Engineer: An arginine on a helix near the target's N-terminus hydrogen-bonds to both backbone and side chain in our nanobody's CDR1 loop. The target is GTP-dependent dephospho-CoA kinase from a Candidatus Bathyarchaeota archaeon.

Its sequence is: MKIRRLTPTSRKKLQKPWGILIRGSPEQILEEFRKMVKEEKPSKIISVGDKVSQFLAAHGFPVHMFIVDGKVMRKPVVLSALSADEVLRVENPAGVITEQAFNTVMRAASRNRRIKIFVEGEEDLLAVPAALGAPEGAFLVYGQPGEGMVVVKVTAELKRLAREIYEEMEEVSKS

The starting nanobody is: DVQLVESGGGLVQPGGSLRLSCAASESNYLNSRMAWYRQGPGEQRELVAVIKVLGGTDYADSVKGRFTISRDNAKNMVYLLMSNLRPEDTAVYYCNRYGDAPWGQGTQVTVSS

The two are predicted to dock like this:
């Protein structure tokens, strides 16, 4: 299985701000996010992470794709409340993006179905293929309610950054 | 074997503050989620704080609002800022990748009045 691993260069690019950080109580974050959705009218909402996914779903936002690993603070969480038309499963070890996970997420992000991607491993870096596959004008959301939630508007510039990050990552054969 | 060295522990009075540091020997170690754990006298190891690759954080309920995890990828460092310390925070604190089992030696934090 082909994988790509972060290098110092790609990791540095990944640490740049991708979007707007919303801070505050869960109630304040909810209010600000509702305002952004009303004003920007995103074509899709994609969430990366279990807590943010549950937060958006619980407050009635129409999330088109959840990317989750089923655990919060190493404890299992019940994901059945995250409604989706289709559930896809990928393997993505920490610190890498597998070719299978990349292709699955990228293809899923462009579809007109509600999809839950269950990740065996860590889902964080799958924000990269999600940004590449999502239509311009979509929102990509990650982080944690109450600790800081990042809202990223998918633009041509974001897609160029996401591609640069992915291409800079080191390709390694599975051993 | 990636080397992680915890430091910054010590004796502090209730209500005090400490900043713990975790130095990673290899830059690639920080490609993953990083975490702080603790183990008090006679207790099981507890996951205290997590910081994700993209900067998102999460905390155990017992420390939420009092502890802050952070990372400096350029320096290969992870930090835990602890404030408003309580006697029940007394423990050996360990840094590791999220989900990894092996511990380093840790750094002792003792909160005593």
């Amino acid at each position: 299985m082909k994988i790509r691993r972060l290098t110092p260069t790609s990791r540095k690019k990944l640490q740049k701000p991708w979007g707007i950080l919303i801070r505050g109580s869960p109630e304040q974050i909810l209010e600000e996010f509702r305002k952004m959705v009303k004003e920007e009218k995103p074509s899709k909402i994609i969430s990366v992470g279990d807590k943010v996914s549950q937060f958006l779903a619980a407050h009635g936002f129409p999330v088109h794709m959840f990317i989750v690993d089923g655990k919060v603070m190493r404890k299992p969480v019940v994901l059945s409340a995250l409604s989706a038309d289709e559930v896809l499963r990928v393997e993505n070890p920490a610190g890498v993006i597998t070719e299978q996970a990349f292709n699955t997420v990228m293809r899923a992000a462009s579809r007109n179905r509600r999809i839950k991607i269950f990740v065996e491993g860590e889902e964080d870096l799958l924000a990269v293929p999600a940004a590449l596959g999502a239509p311009e004008g979509a929102f990509l959301v990650y982080g944690q309610p109450g600790e800081g939630m990042v809202v990223v508007k998918v633009t041509a510039e974001l897609k160029r950054l996401a591609r640069e990050i992915y291409e800079e990552m080191e390709e390694v054969s599975k051993s | 074997d990636v080397q992680l060295v915890e430091s910054g522990g010590g004796l502090v009075q209730p209500g005090g503050s400490l900043r713990l540091s975790c130095a990673a020997s290899e830059s690639n170690y920080l490609n993953s989620r990083m975490a702080w754990y603790r183990q008090g006298p006679g207790e099981q190891r507890e996951l205290v704080a997590v910081i994700k690759v993209l900067g998102g954080t999460d905390y155990a309920d017992s420390v939420k609002g009092r502890f802050t995890i952070s990372r400096d990828n350029a320096k290969n460092m992870v930090y835990l800022l602890m404030s408003n310390l309580r006697p029940e925070d007394t423990a050996v604190y360990y840094c590791n990748r999220y989900g990894d089992a092996p511990w380093g030696q840790g750094t002792q934090v003792t909160v005593s009045s």

Analyst: That arginine is R11, numbering each chain sequentially rather than by an antibody scheme. Elsewhere, binder R33 forms salt bridges with target D69, E123 and D124, binder L54 rests against target L14 and Y142, and binder D58 pairs with target K51. All structures here are computed, and every verdict on binding is a prediction from a modeled interface, not a measurement.

Engineer: Is the N28Y+Y59H mutant better, worse or the same as the starting design?

Analyst: Better, by prediction, so it becomes the best design so far. In CDR2, Y59 only leans on target E147, whereas H59 hydrogen-bonds to it. Binder position 28 grazes target R11 both before and after. The new hydrogen bond is a plausible cause, although binder D58 now sits near the like-charged E147 and neither replacement is tested alone.

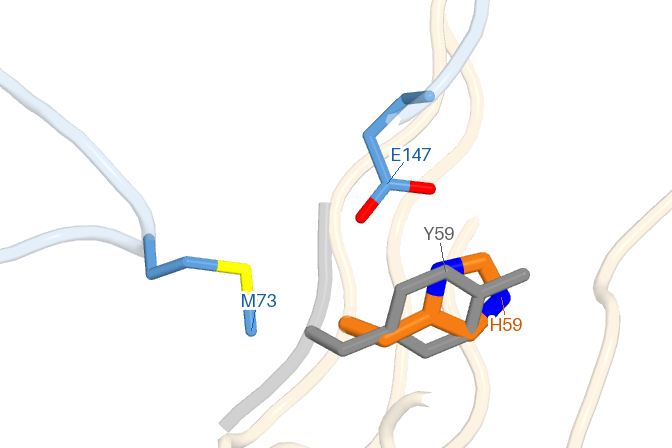
Binder Y59H with target M73 and E147, showing the old side chain in gray, the new one in orange and target residues in blue. Only one of the repeated predictions is pictured each time, with dashes for its possible hydrogen bonds; the text counts only contacts that most of the models share.

Engineer: Is D58W+G99N expected to increase affinity?

Analyst: No, little change is expected, and neither replacement is kept. Binder W58 retains the aspartate's contact with target Q144 but gives up the K51 salt bridge and the M73 contact. It also removes a negative charge near target E147, which may compensate. In CDR3, N99 loses the glycine's faint contact with target R74.

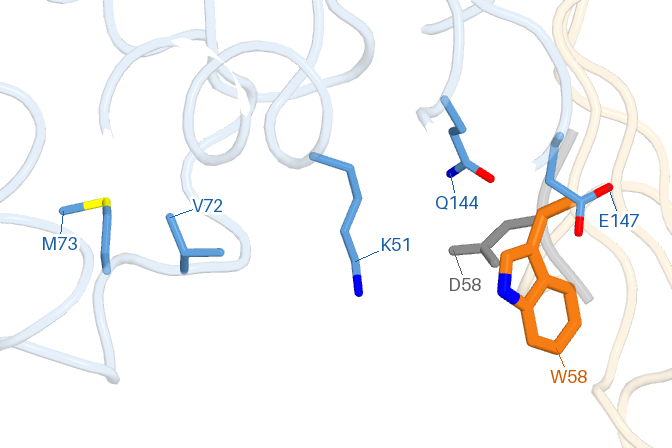
Binder D58W with target K51, V72, M73, Q144 and E147.

Engineer: Is Y28F+D58R tolerated without loss of affinity?

Analyst: No, a large loss is predicted, and the mutant is dropped. It cannot be placed reliably on the target, so there are no new contacts to interpret. Arginine would put a positive charge where binder D58 pairs with target K51, but repulsion is only a guess, and Y28F may contribute.

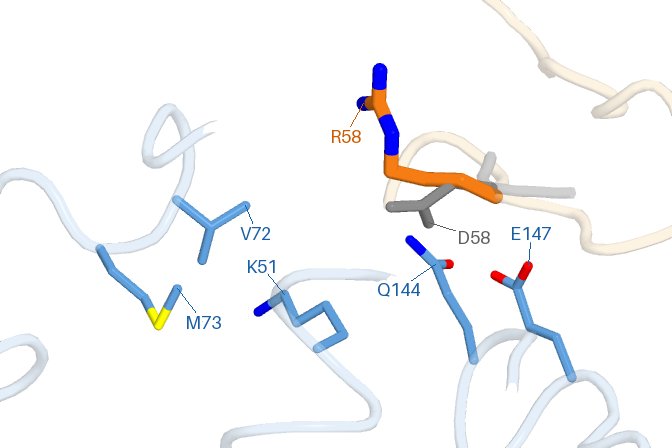
Binder D58R with target K51, V72, M73, Q144 and E147.

Engineer: Does D100R make this a better or a worse binder?

Analyst: A better one, as modeled, and it carries forward. D100 in CDR3 has no stable contact with the target, and R100 only brushes target A94. The charge reversal might suit the site's acidic residues at a distance, but the contacts do not explain the gain.

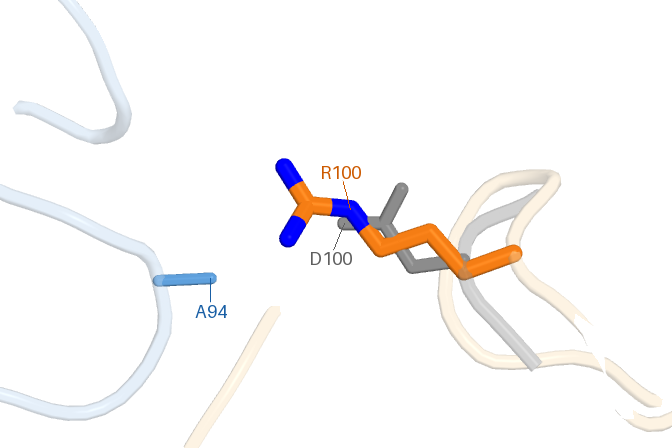
Binder D100R with target A94.

Engineer: How does S27L compare with the best design so far?

Analyst: Predicted binding is about the same, so serine stays. Both residues hydrogen-bond to target R11 through their backbone. Leucine adds contact with target P8, and binder Y28 reaches target R5, but that extra surface apparently brings little.

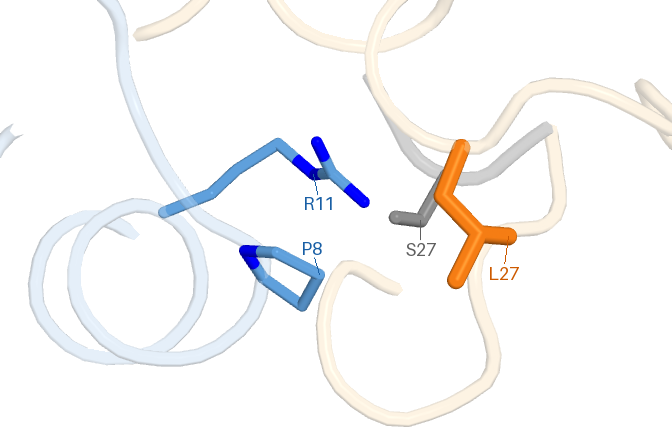
Binder S27L with target P8 and R11.

Engineer: Should we expect higher affinity from L30Q?

Analyst: No, a decrease is expected, and leucine stays. Binder L30 skims target R11, while Q30 lies more fully against it. However, binder S27 loses its backbone hydrogen bond to R11, and binder R33 loses its own to target E122, despite gaining a salt bridge there. The glutamine may disturb how CDR1 sits.

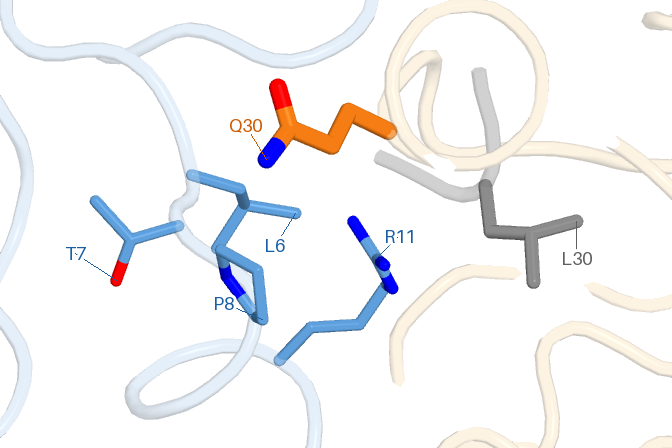
Binder L30Q with target L6, T7, P8 and R11.

Engineer: Can the binder take S32G+G56A without losing affinity?

Analyst: Yes, and predicted affinity even improves, so both are kept. Binder S32 rests on target A94, whereas G32 lightly meets A94, G95 and E122. In CDR2, the methyl group of A56 turns a marginal contact with target G143 into a firmer one, and binder A74 gains contact with target K12. Both binder loops may fit more closely, but the credit cannot be divided.

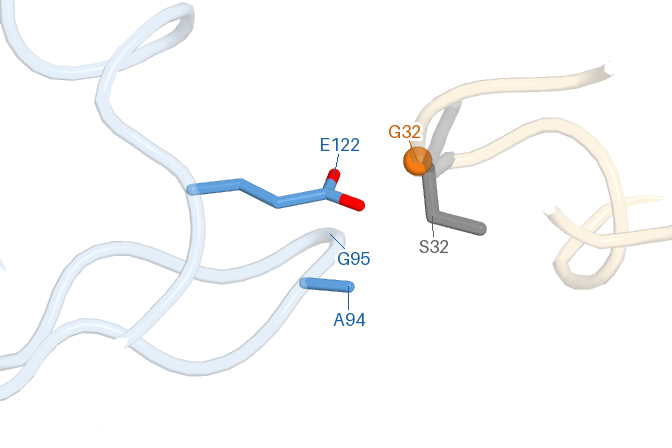
Binder S32G with target A94, G95 and E122.

Engineer: Is the binder better or worse with T57D+D58W?

Analyst: Far worse, by prediction, so neither is kept. Binder T57 hydrogen-bonds to target E147, while D57 only grazes target Q15 and Q144. Binder W58 leaves target K51 and M73 for P145, G146 and E147. The nanobody shifts, and CDR1 loses hydrogen bonds to target L6 and R11. Since D58W is tolerated alongside G99N, an acid near E147 is a reasonable suspect, although the combination could be responsible.

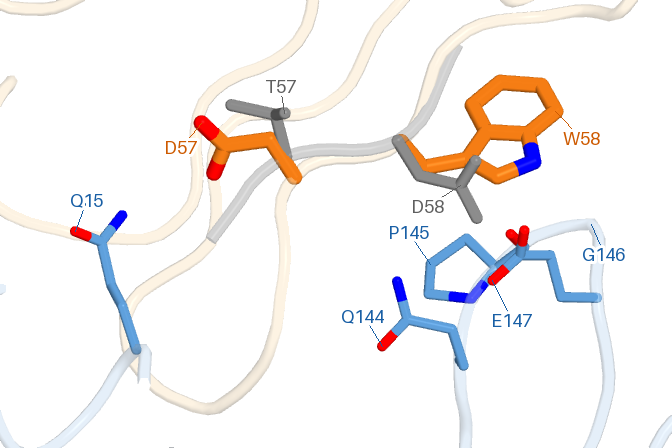
Binder T57D+D58W with target Q15, Q144, P145, G146 and E147, the old binder laid onto the new pose.

Engineer: Is L54Y better, worse or the same as the best design so far?

Analyst: Much worse in the prediction, and leucine stays. The tyrosine keeps contact with target L14, D124 and Y142, adds A127 and hydrogen-bonds to the D124 backbone. But binder K52 loses its salt bridge to target E123, and binder V53 trades packing against target D124 and L125 for R11 and L14. The larger ring seems to gain its contacts at its neighbors' expense.

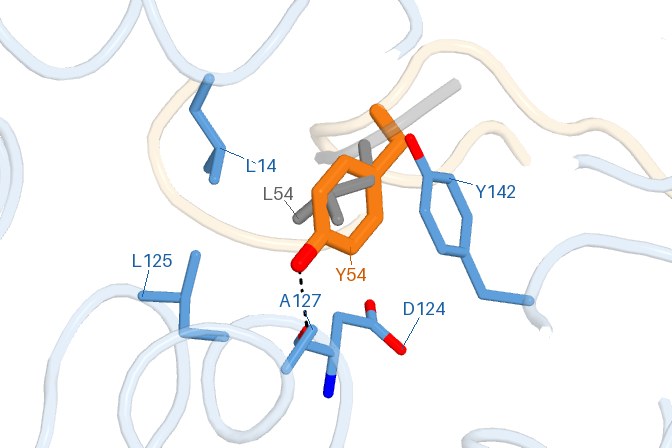
Binder L54Y with target L14, D124, L125, A127 and Y142.

Engineer: Is S27A+L54K expected to raise affinity?

Analyst: No, a large decrease is expected, and both are discarded. Binder A27 preserves the backbone bond to target R11. Binder K54 still meets target L14 and Y142, but leaves D124, reaches W18 and hydrogen-bonds to the L14 backbone. A charge among these largely nonpolar side chains is the likelier problem, given that position 27 accepts leucine, though this pair does not isolate it.

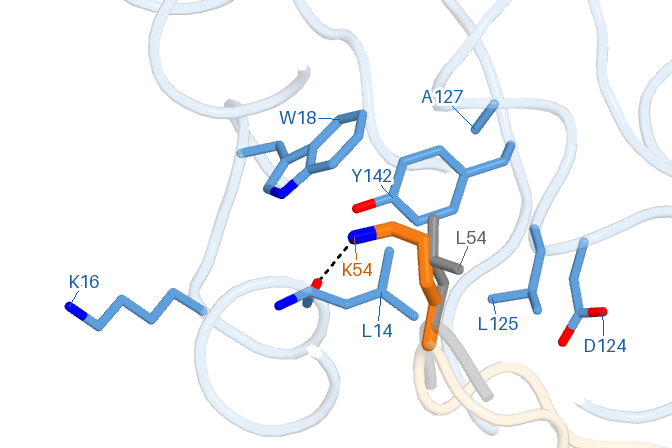
Binder L54K with target L14, W18, D124, Y142 and nearby residues.

Engineer: Is S27D+G32L tolerated without loss of affinity?

Analyst: No, computed affinity falls sharply, so neither stays. Binder D27 loses the backbone bond to target R11. Binder L32 only skims target L6 and G95, while neighboring N31 loses its contacts with both. Leucine may crowd a spot where glycine fits, but the aspartate could share the blame.

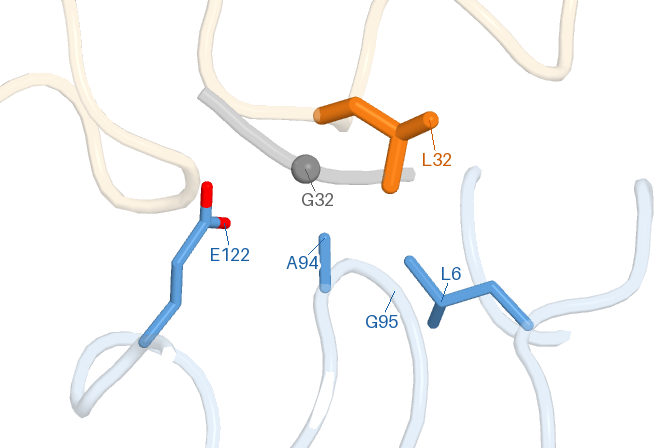
Binder G32L with target L6, A94, G95 and E122.

Engineer: Does Y29A+L30M+T57S give a better or a worse binder?

Analyst: A better one is predicted, and all three carry forward. Binder position 29 has no lasting target contact either way. M30 touches target R11 more lightly than leucine does, and S57 lacks the threonine's hydrogen bond to target E147. Binder V53 gains contact with target L14, but binder R33 loses its salt bridge to target D124. These mostly reduced contacts do not account for the improvement.

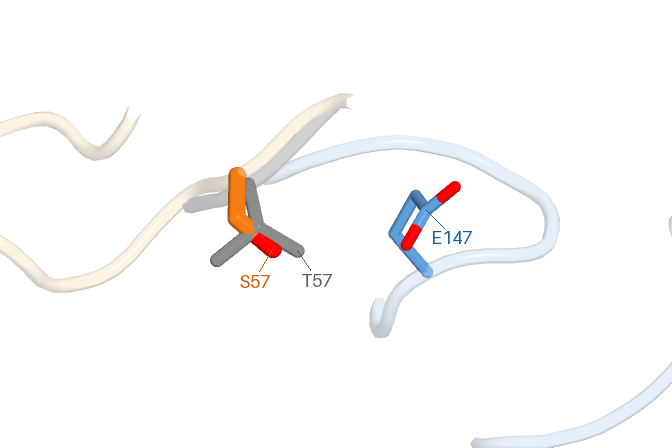
Binder T57S with target E147.

Engineer: Against the best design so far, is D58P better, worse or the same?

Analyst: Far worse, as modeled, so aspartate stays. Proline gives up the salt bridge to target K51 and the contact with M73, and merely brushes target Q15. The nanobody changes position, with binder V50 leaving M73 and binder K52 losing target E123. Proline removes the charge and constrains the backbone, and either could unsettle CDR2.

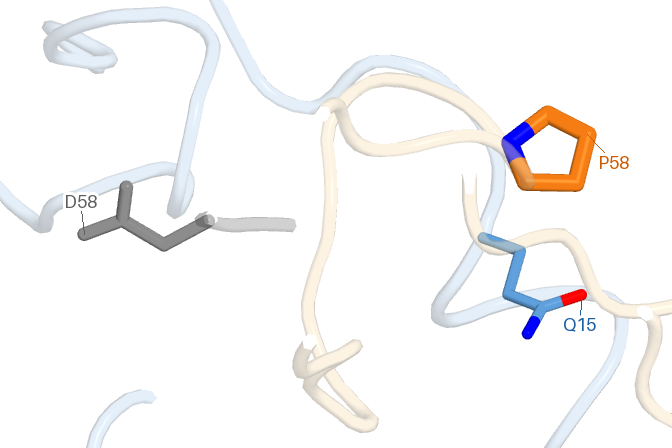
Binder D58P with target Q15, the old binder laid onto the new pose.

Engineer: Should S27F increase affinity?

Analyst: No, it is expected to stay about level, and serine remains. The ring lies against target T7, P8 and R11, and the backbone bond to R11 survives. As with leucine, added side-chain contact here appears to offer no net benefit.

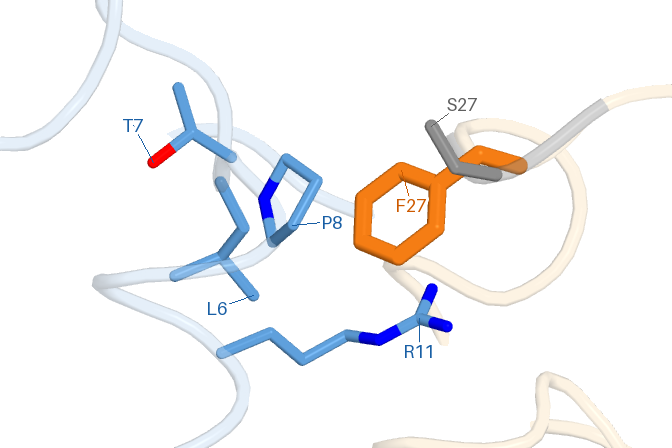
Binder S27F with target L6, T7, P8 and R11.

Engineer: Does the binder tolerate N31Y without losing affinity?

Analyst: No, predicted affinity drops, and asparagine stays. Binder N31 hydrogen-bonds to target R11 and the backbone of L6. Tyrosine touches both residues but makes neither bond, and binder S27 also loses its bond to R11. The short amide seems to supply a geometry that the ring cannot.

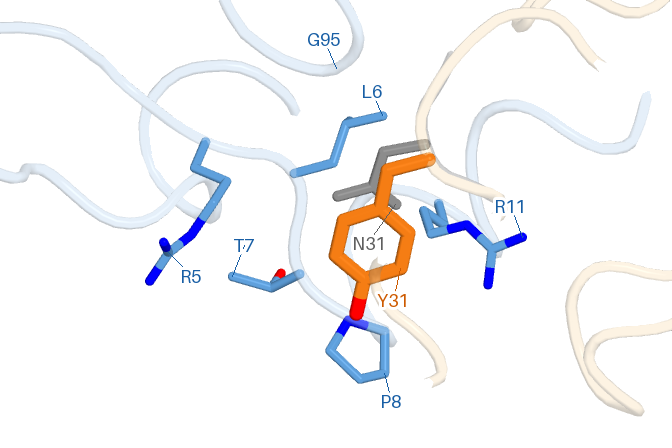
Binder N31Y with target R5, L6, T7, P8, R11 and G95.

Engineer: Which design is best overall?

Analyst: The one carrying N28Y+Y29A+L30M+S32G+G56A+T57S+Y59H+D100R. It is predicted to bind far better than the start, with a confidently modeled interface.

Its sequence is: DVQLVESGGGLVQPGGSLRLSCAASESYAMNGRMAWYRQGPGEQRELVAVIKVLGASDHADSVKGRFTISRDNAKNMVYLLMSNLRPEDTAVYYCNRYGRAPWGQGTQVTVSS

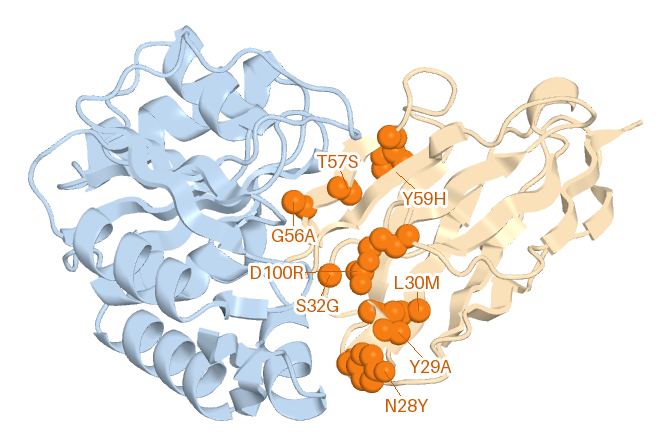
The final complex, with the target in pale blue, the binder in pale orange and side chains that differ from the start as orange spheres.

Engineer: What does this target want from a binder?

Analyst: In CDR1, the predictions favor a backbone hydrogen bond from position 27 to target R11, which serine, leucine and phenylalanine all supply, and a short amide at 31 linking target L6 and R11. Positive side chains at binder 33 and 52 meet the acidic patch around target E123, and binder L47, V50 and Y98 cover target M73 and R74, though none of these is varied.

In CDR2, they favor a moderate, nonpolar leucine at 54 against target L14, L125 and Y142, and aspartate at 58 facing target K51, although tryptophan is comparable in one pairing. Arginine at binder 100 helps on its own, for unclear reasons. Small residues at 32 and 56, and a histidine at 59 bonding to target E147, are supported only as parts of combined mutants.

The predictions argue against glutamine at binder 30, tyrosine at 31 or 54, and proline at 58. Less certainly, because they come in pairs, they disfavor aspartate at 27 or 57, leucine at 32, lysine at 54 and arginine at 58. Above all, they favor side chains that fit without displacing their neighbors over those that simply touch more of the target.